Designing a minibinder for a Staufen homolog 2 domain

A histidine on a beta strand marks this site, its ring offering both a flat surface and hydrogen bonds. The target is a double-stranded RNA-binding (DRBM) domain of zebrafish Staufen homolog 2, and the binder is a 91-residue miniprotein. All structures and binding effects here come from computer modelling, not from measurement.

Target sequence: QPSQQLEYLAHIQGFQVQYSDRQTDKEFMTYLTLSPVQMTFHGIGSSIPASHDQAALSALKQLSE

Starting binder: SRMERALERIRRFKERSERRLPENLAWAERNEADALRHVEAWAAKDPGATEEEVREEKEMIRQSYRNLKRWHRRRFPRRLLRFILRALAEA

This is the structural model for those sequences.
């Protein structure tokens, strides 16, 4: 589960992970912000957990390069 | 020779990294555009969305993706230097 994997990575790396959610129509949009670097990723899903996971997957891919 | 092999490893790593940086920057730009489109869709459908709220959210998105692009740019030379030093030390 991407969101759980990101939380673990953030813990050992010293990053803070913050989620912010919005409902747009029948979709949820989530911003995932990593601090203190202030990088943001987004995710779209039909539920809050789904949008969290999409955002987290994007962050994991970019951080792993 | 060992030195020749090390230099070839460095060349290949540099070429891969140089290709990857533009790809990462392009990804950031596409995702910024996607996020901005979703904000506009929200604003168009939510009568409670104010112009100020929309503007502030767009600026937050733009700044965040600028930070991501900066992070990619700053990390590339450090990774390359570290790889070069390791490859030369092993030769």
């Amino acid at each position: 589960q991407p969101s759980q994997q990101l939380e673990y990575l953030a813990h050992i790396q010293g990053f803070q992970v913050q989620y912010s959610d919005r409902q747009t129509d029948k979709e949820f949009m989530t911003y995932l912000t990593l601090s203190p670097v202030q990088m943001t990723f987004h995710g779209i899903g039909s539920s809050i957990p789904a949008s969290h996971d999409q955002a987290a997957l994007s962050a994991l891919k970019q951080l792993s390069e | 020779s060992r030195m020749e092999r090390a230099l070839e490893r460095i060349r290949r790593f540099k070429e891969r990294s140089e290709r990857r940086l533009p790809e990462n920057l392009a990804w950031a730009e596409r995702n910024e555009a996607d996020a901005l489109r979703h904000v506009e869709a929200w604003a168009a459908k939510d009568p409670g969305a104010t112009e100020e709220e929309v503007r502030e959210e767009k600026e937050m998105i733009r700044q965040s993706y600028r930070n991501l692009k900066r992070w990619h740019r700053r990390r590339f030379p450090r990774r390359l230097l570290r790889f070069i030093l390791r490859a030369l030390a092993e030769a």

The binder lays two helices against the target. The first meets the histidine, H42, and nearby M29 and I44. The second runs past the target's Y31, T40 and M39 toward Q62 and the terminal E65. Every swap is in the binder and is made on the best design so far.

Design 1. The swap is N24L, and predicted affinity improves. In the first helix, the binder's N24 only grazes the target's Q62, whereas leucine rests against the target's E65. The binder's R79 stops packing on that glutamate. Even a charged residue has a hydrocarbon stem, and leucine may gain by covering it. N24L is carried forward.

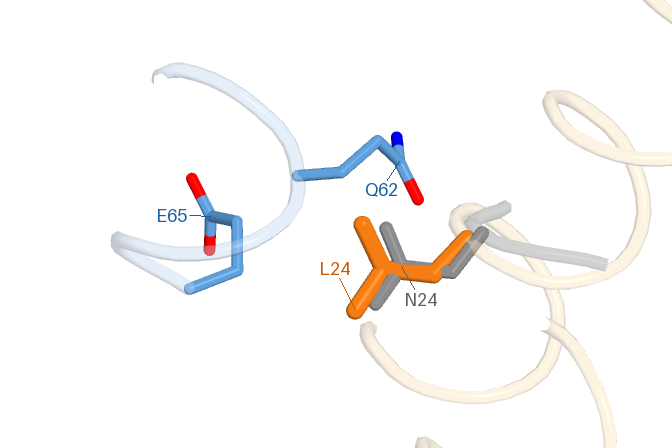
N24L beside target Q62 and E65, with the old side chain gray, the new one orange and target residues blue, as in all the close-ups. These views use one predicted model apiece and draw its polar contacts as dashes; some don't hold up in repeat predictions, and the text doesn't count them.

Design 2. Between the best design so far and R20H+N67K, the former is predicted to bind far better. The binder's R20 packs and forms a salt bridge with the target's E65, while its N67 hydrogen-bonds to the backbone of target Q38. The variant has no reliable pose. Histidine is shorter than arginine and mostly uncharged, and lysine lacks an amide suited to a strand edge, so either swap could be responsible.

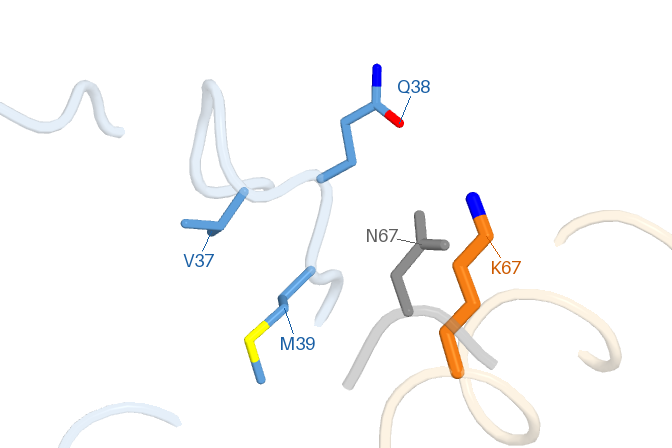
N67K near target V37, Q38 and M39.

Design 3. With L24F+L68F, binding is expected to weaken greatly. The binder's L24 lies on target E65, and L68, in the second helix, fits against target M39 and F41. With both replaced, the model cannot place the binder with confidence. Rigid rings may crowd spaces that suit leucine, though the two effects cannot be separated.

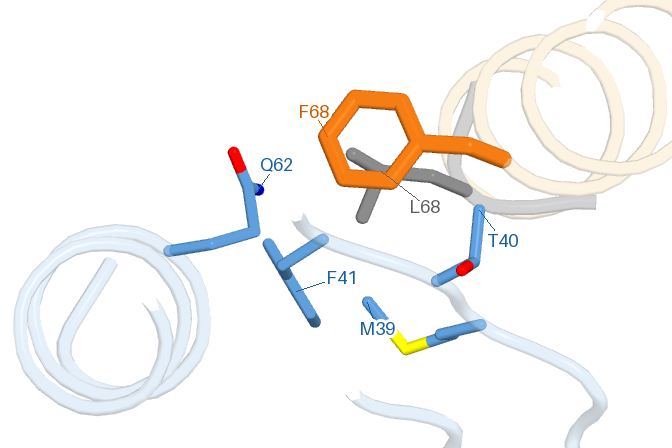
L68F among target M39, T40, F41 and Q62.

Design 4. Making W71L would probably compromise binding severely. The tryptophan, in the binder's second helix, covers the target's M39 and L63, and no convincing complex emerges without it. This is a lone swap, so the lesson is clearer: leucine is also hydrophobic, but it seems too small to bridge this patch between strand and helix.

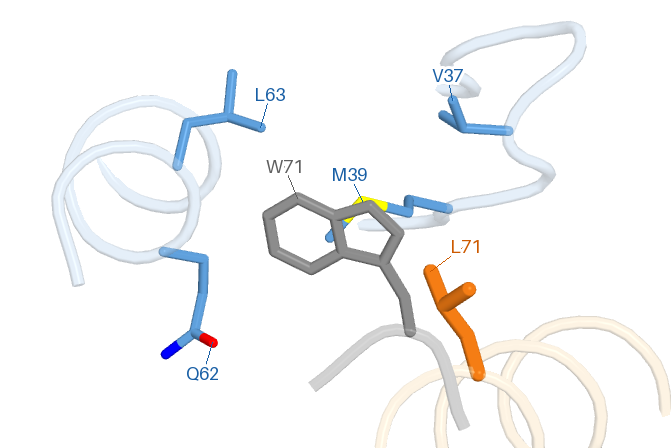
W71L with target V37, M39, Q62 and L63.

Design 5. Next is M60F, for which modelled affinity rises. In the second helix, the binder's methionine leans on target Y31, while the phenylalanine settles on T40 instead. A flat, fairly rigid ring plausibly covers the threonine's methyl group and the sheet surface better than a flexible chain does. M60F joins N24L.

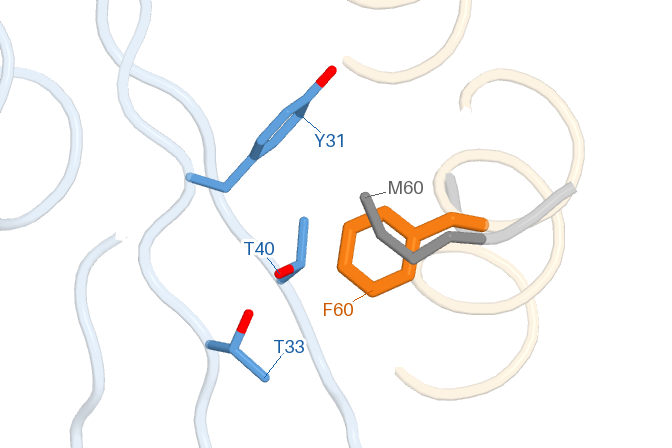
M60F facing target Y31, T33 and T40.

Design 6. Of W42E+E57S and the best design so far, the stronger predicted binder by a wide margin is the latter. The binder's W42 packs on target R22. Its E57 forms a salt bridge with that arginine and both touches and hydrogen-bonds to target Y31. The variant's placement is uncertain. A new glutamate near R22 might look like a fair exchange for the old one, but the pair gives up an aromatic surface and a well-placed charge together.

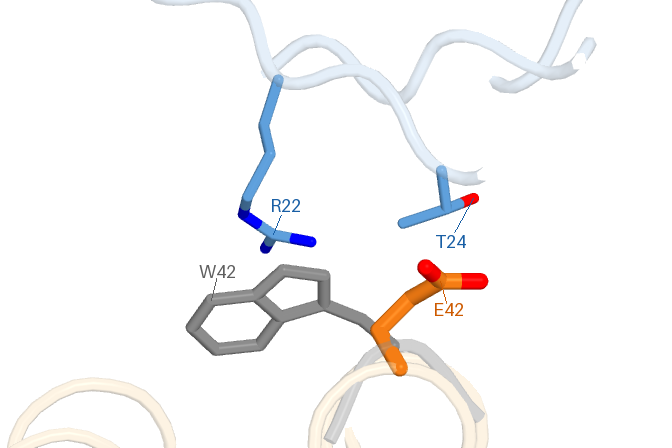
W42E near target R22 and T24, with the variant laid onto the earlier design's pose.

Design 7. If L24N+D34E is introduced, predicted binding falls sharply. The first swap undoes the leucine on target E65. The second lengthens the binder's D34, which lies against target H42 and hydrogen-bonds to it. No dependable pose results. The starting binder docks with N24, so suspicion falls on the glutamate overreaching the histidine, but D34E is not tested alone.

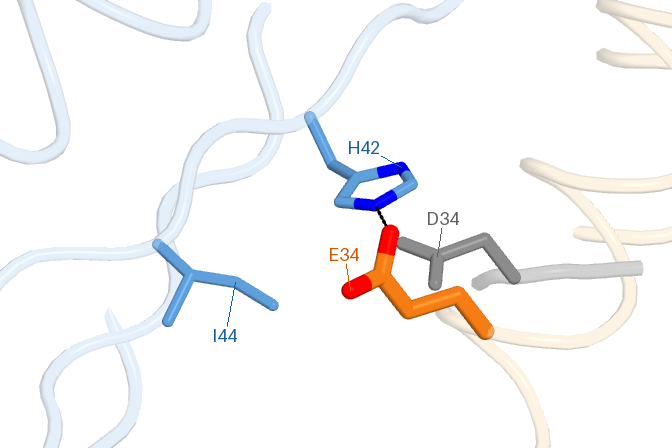
D34E beside target H42 and I44.

Design 8. The swap A35L would probably impair binding. In the first helix, the binder's alanine sits against target H42. Leucine keeps that contact and reaches M29 and Y31 too, but the binder's I61 loses its hold on Y31. The larger side chain appears to displace a neighbour, so touching more of the target need not mean fitting it better.

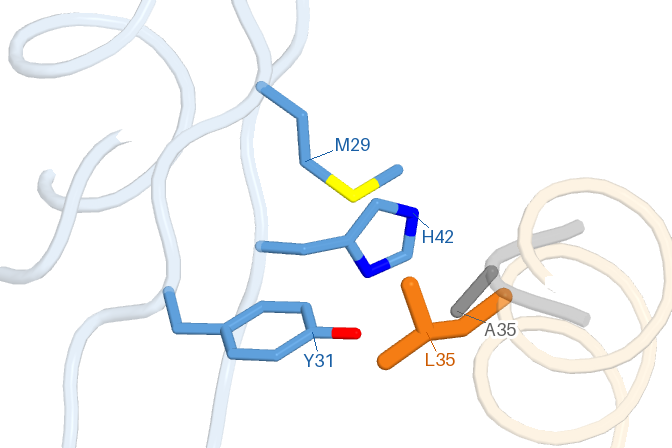
A35L against target M29, Y31 and H42.

Design 9. Now comes W27E+W42F, and computed affinity improves greatly. The binder's W27 packs on target F41, S58 and Q62; glutamate exchanges this for a hydrogen bond to Q62. At binder position 42, tryptophan rests on target R22, whereas phenylalanine nestles among R22, Q23, T24, E27, F28 and M29. The binder's L24 also gains packing and a backbone hydrogen bond with target Q62, and its E57 now packs on target R22. Shedding two bulky rings may let the helix seat more closely, though neither swap can take the credit alone. Both are kept.

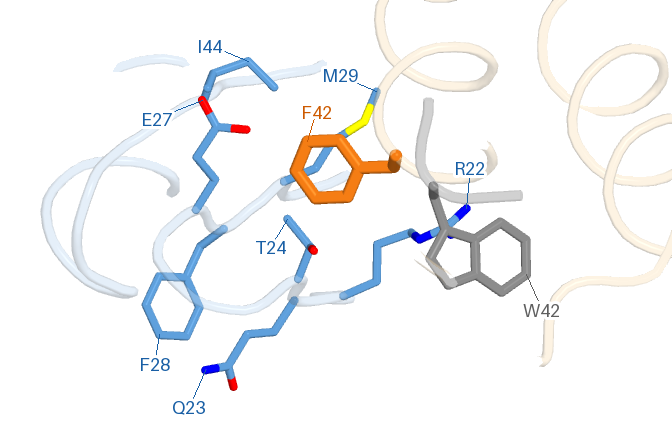
W42F with target R22, Q23, T24, E27, F28, M29 and I44.

Design 10. Neither A49R nor the best design so far is the clearly better binder in the prediction. The alanine sits in a binder loop with no lasting target contact. Arginine brings a positive charge near the target's R22, and the binder's R20 stops packing on target E65. Like charges repel, but a loop side chain may have enough freedom and water around it to soften the cost. The swap is not kept.

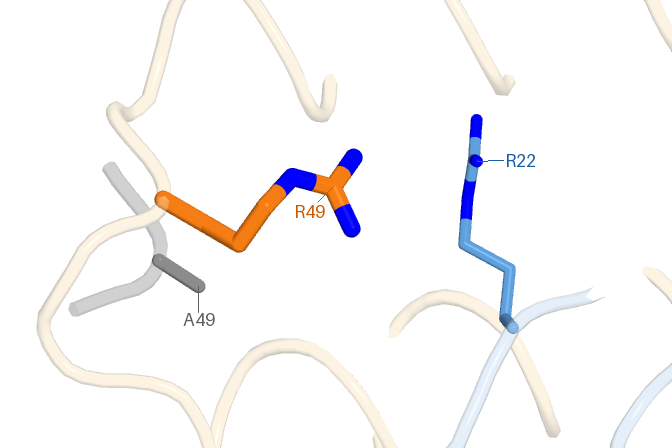
A49R near target R22.

Design 11. With S64N+Y65F, binding is expected to stay about the same. In the second helix, the binder's S64 packs on target M39 and T40 and hydrogen-bonds to T40. Asparagine bonds to the M39 backbone instead and extends its packing to Q38. The binder's Y65 only brushes target T40, F41 and H42, while phenylalanine packs on T40. Elsewhere, binder R20 leaves target E65 for the K61 backbone, and binder N67 loses a hydrogen bond to the target's V37 backbone. Gains and losses seem to cancel, and the pair is set aside.

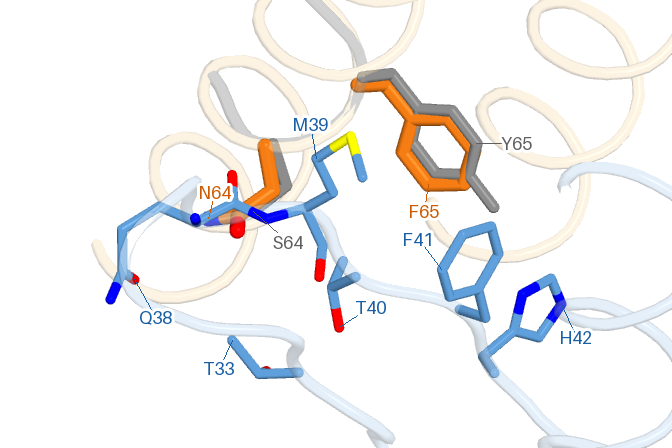
S64N+Y65F over target T33, Q38, M39, T40, F41 and H42.

Design 12. Making R79H would probably leave binding much as it is. Late in the binder's second helix, a salt bridge to target E65 becomes a hydrogen bond to the same residue. This suggests that a polar partner is enough here, even without a full charge. The design retains R79.

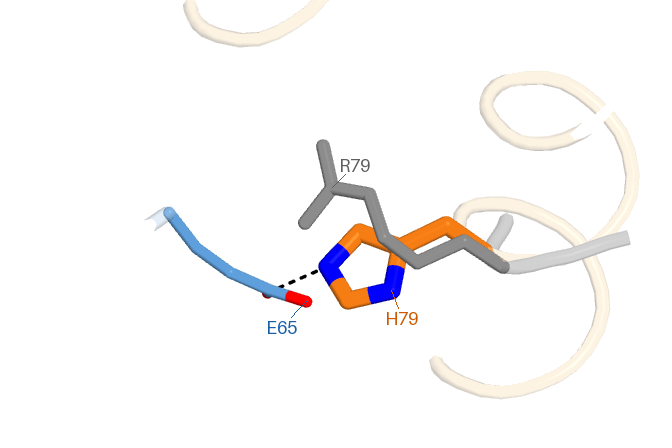
R79H beside target E65.

Design 13. For H38W+S64N, predicted affinity drops steeply. The binder's H38 packs on target M29 and I44, and tryptophan adds target E27. This time N64 only packs on target T40, without the serine's hydrogen bond or M39 contact. Binder Y65 gains packing on T40, while binder N67 loses its bond to the target's V37 backbone. Since S64N is tolerated alongside Y65F, the bulky tryptophan is a suspect, but asparagine sits differently here and may share the blame.

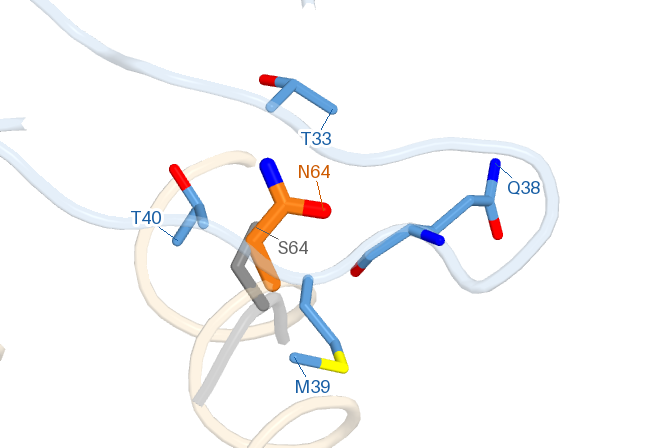
S64N with target T33, Q38, M39 and T40.

Design 14. Set against S64L+F76Y, the best design so far is predicted to be much the better binder. Leucine removes the hydroxyl that binder S64 offers to target T40, and tyrosine adds one to binder F76, which scarcely reaches target E65. The model finds no trustworthy arrangement. A larger, nonpolar residue may fit poorly against the strand, although the tyrosine cannot be ruled out.

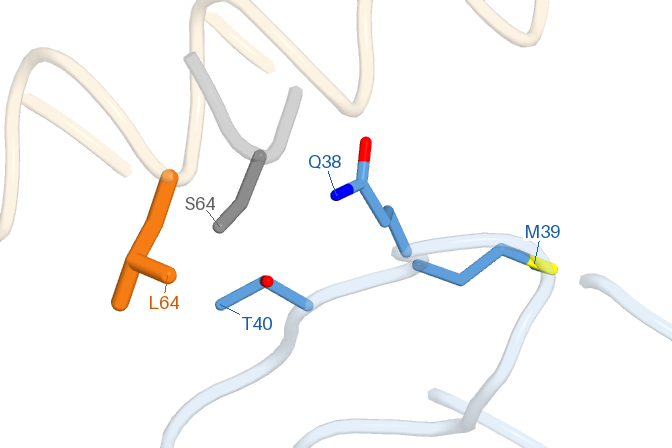
S64L over target Q38, M39 and T40.

Design 15. Introducing N31K+F76L is expected to weaken binding drastically. The binder's N31 skims target H42 and S58, and its F76 skims target E65, yet the variant fails to dock convincingly. Such light contacts do not explain the loss. Lysine may be awkward in that space, or F76 may support the binder's own fold.

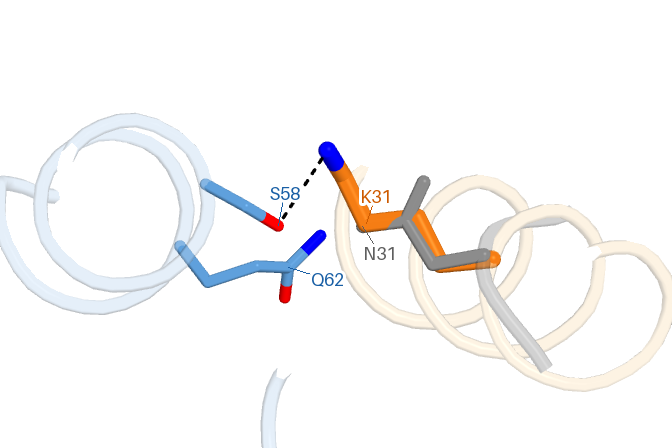
N31K near target S58 and Q62.

Design 16. The pair L24F+R75F would probably do serious harm to binding. Phenylalanine at binder position 24 still packs on target Q62, but loses the backbone hydrogen bond to it and the contact with E65. The binder's R75 is only just in reach of those target residues, and its replacement makes no steady contact. Binder R20 also lets go of E65, while R79 gains packing there. Both designs containing L24F fare badly, which suggests a poor fit for the ring, though each includes another swap.

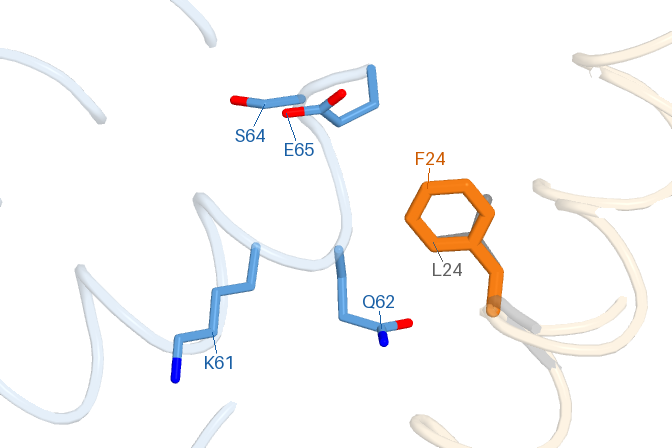
L24F among target K61, Q62, S64 and E65.

Design 17. The swaps are A41R+Y65N, and predicted affinity improves. In the first helix, the binder's A41 makes no regular target contact, but arginine reaches the target's E27 and forms a salt bridge. Binder Y65 grazes target T40, F41 and H42, and asparagine withdraws from them. Binder F42 gains target I44, while binder S64 stops packing on target M39. The new charge pair is an appealing explanation, but removing the tyrosine may also help. Both swaps are kept.

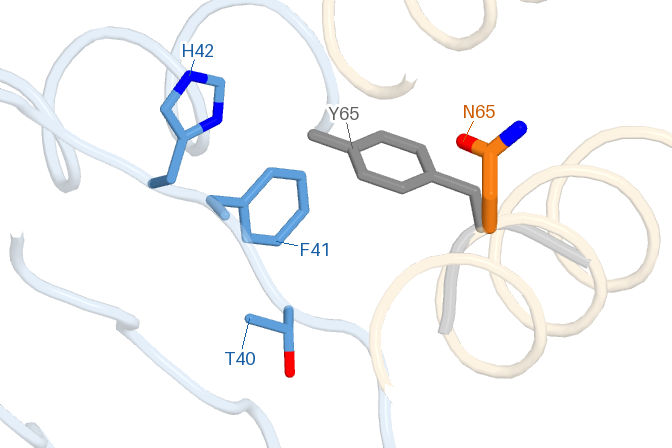
Y65N facing target T40, F41 and H42.

Design 17 is the best overall, carrying N24L+W27E+A41R+W42F+M60F+Y65N. It has a confidently modelled interface and is predicted to bind far better than the starting binder.

Final binder: SRMERALERIRRFKERSERRLPELLAEAERNEADALRHVERFAAKDPGATEEEVREEKEFIRQSNRNLKRWHRRRFPRRLLRFILRALAEA

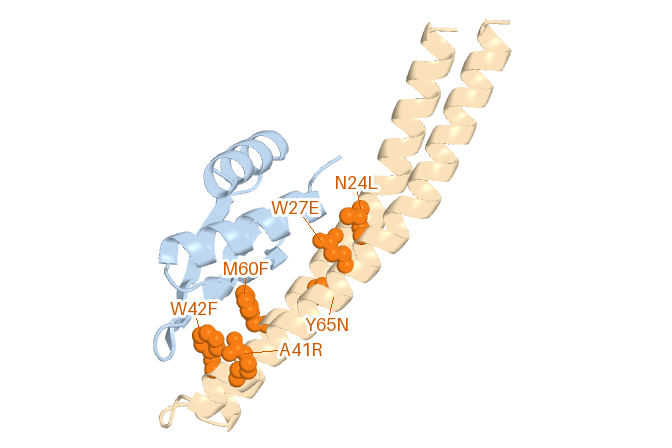
The final complex, with the target pale blue, the binder pale orange and side chains that differ from the start as orange spheres.

What does this target want? The predictions favor hydrophobic side chains sized to each patch. The clearest cases, from lone swaps, are the binder's large W71 over target M39 and L63, F60 on target T40, L24 near target Q62, and small A35 against target H42. With less direct evidence, they favor binder F42 in the stretch from target R22 to M29, H38 on target M29 and I44, and L68 on target M39 and F41.

Around these, the favored design pairs binder D34 with target H42, E57 with target R22 and Y31, and R41 with target E27. Binder E27 and H72 hydrogen-bond to target Q62, binder N31 to target S58, and binder N67 to the target's V37 and Q38 backbone. Binder position 79 accepts either arginine or histidine opposite target E65.

The predictions discourage replacing the binder's W71 or A35 with leucine. More tentatively, since the swaps come in pairs, they argue against rings at binder positions 24 and 68, extra bulk at 38, leucine at 64, and disturbing the polar residues at 31, 34, 57 and 67.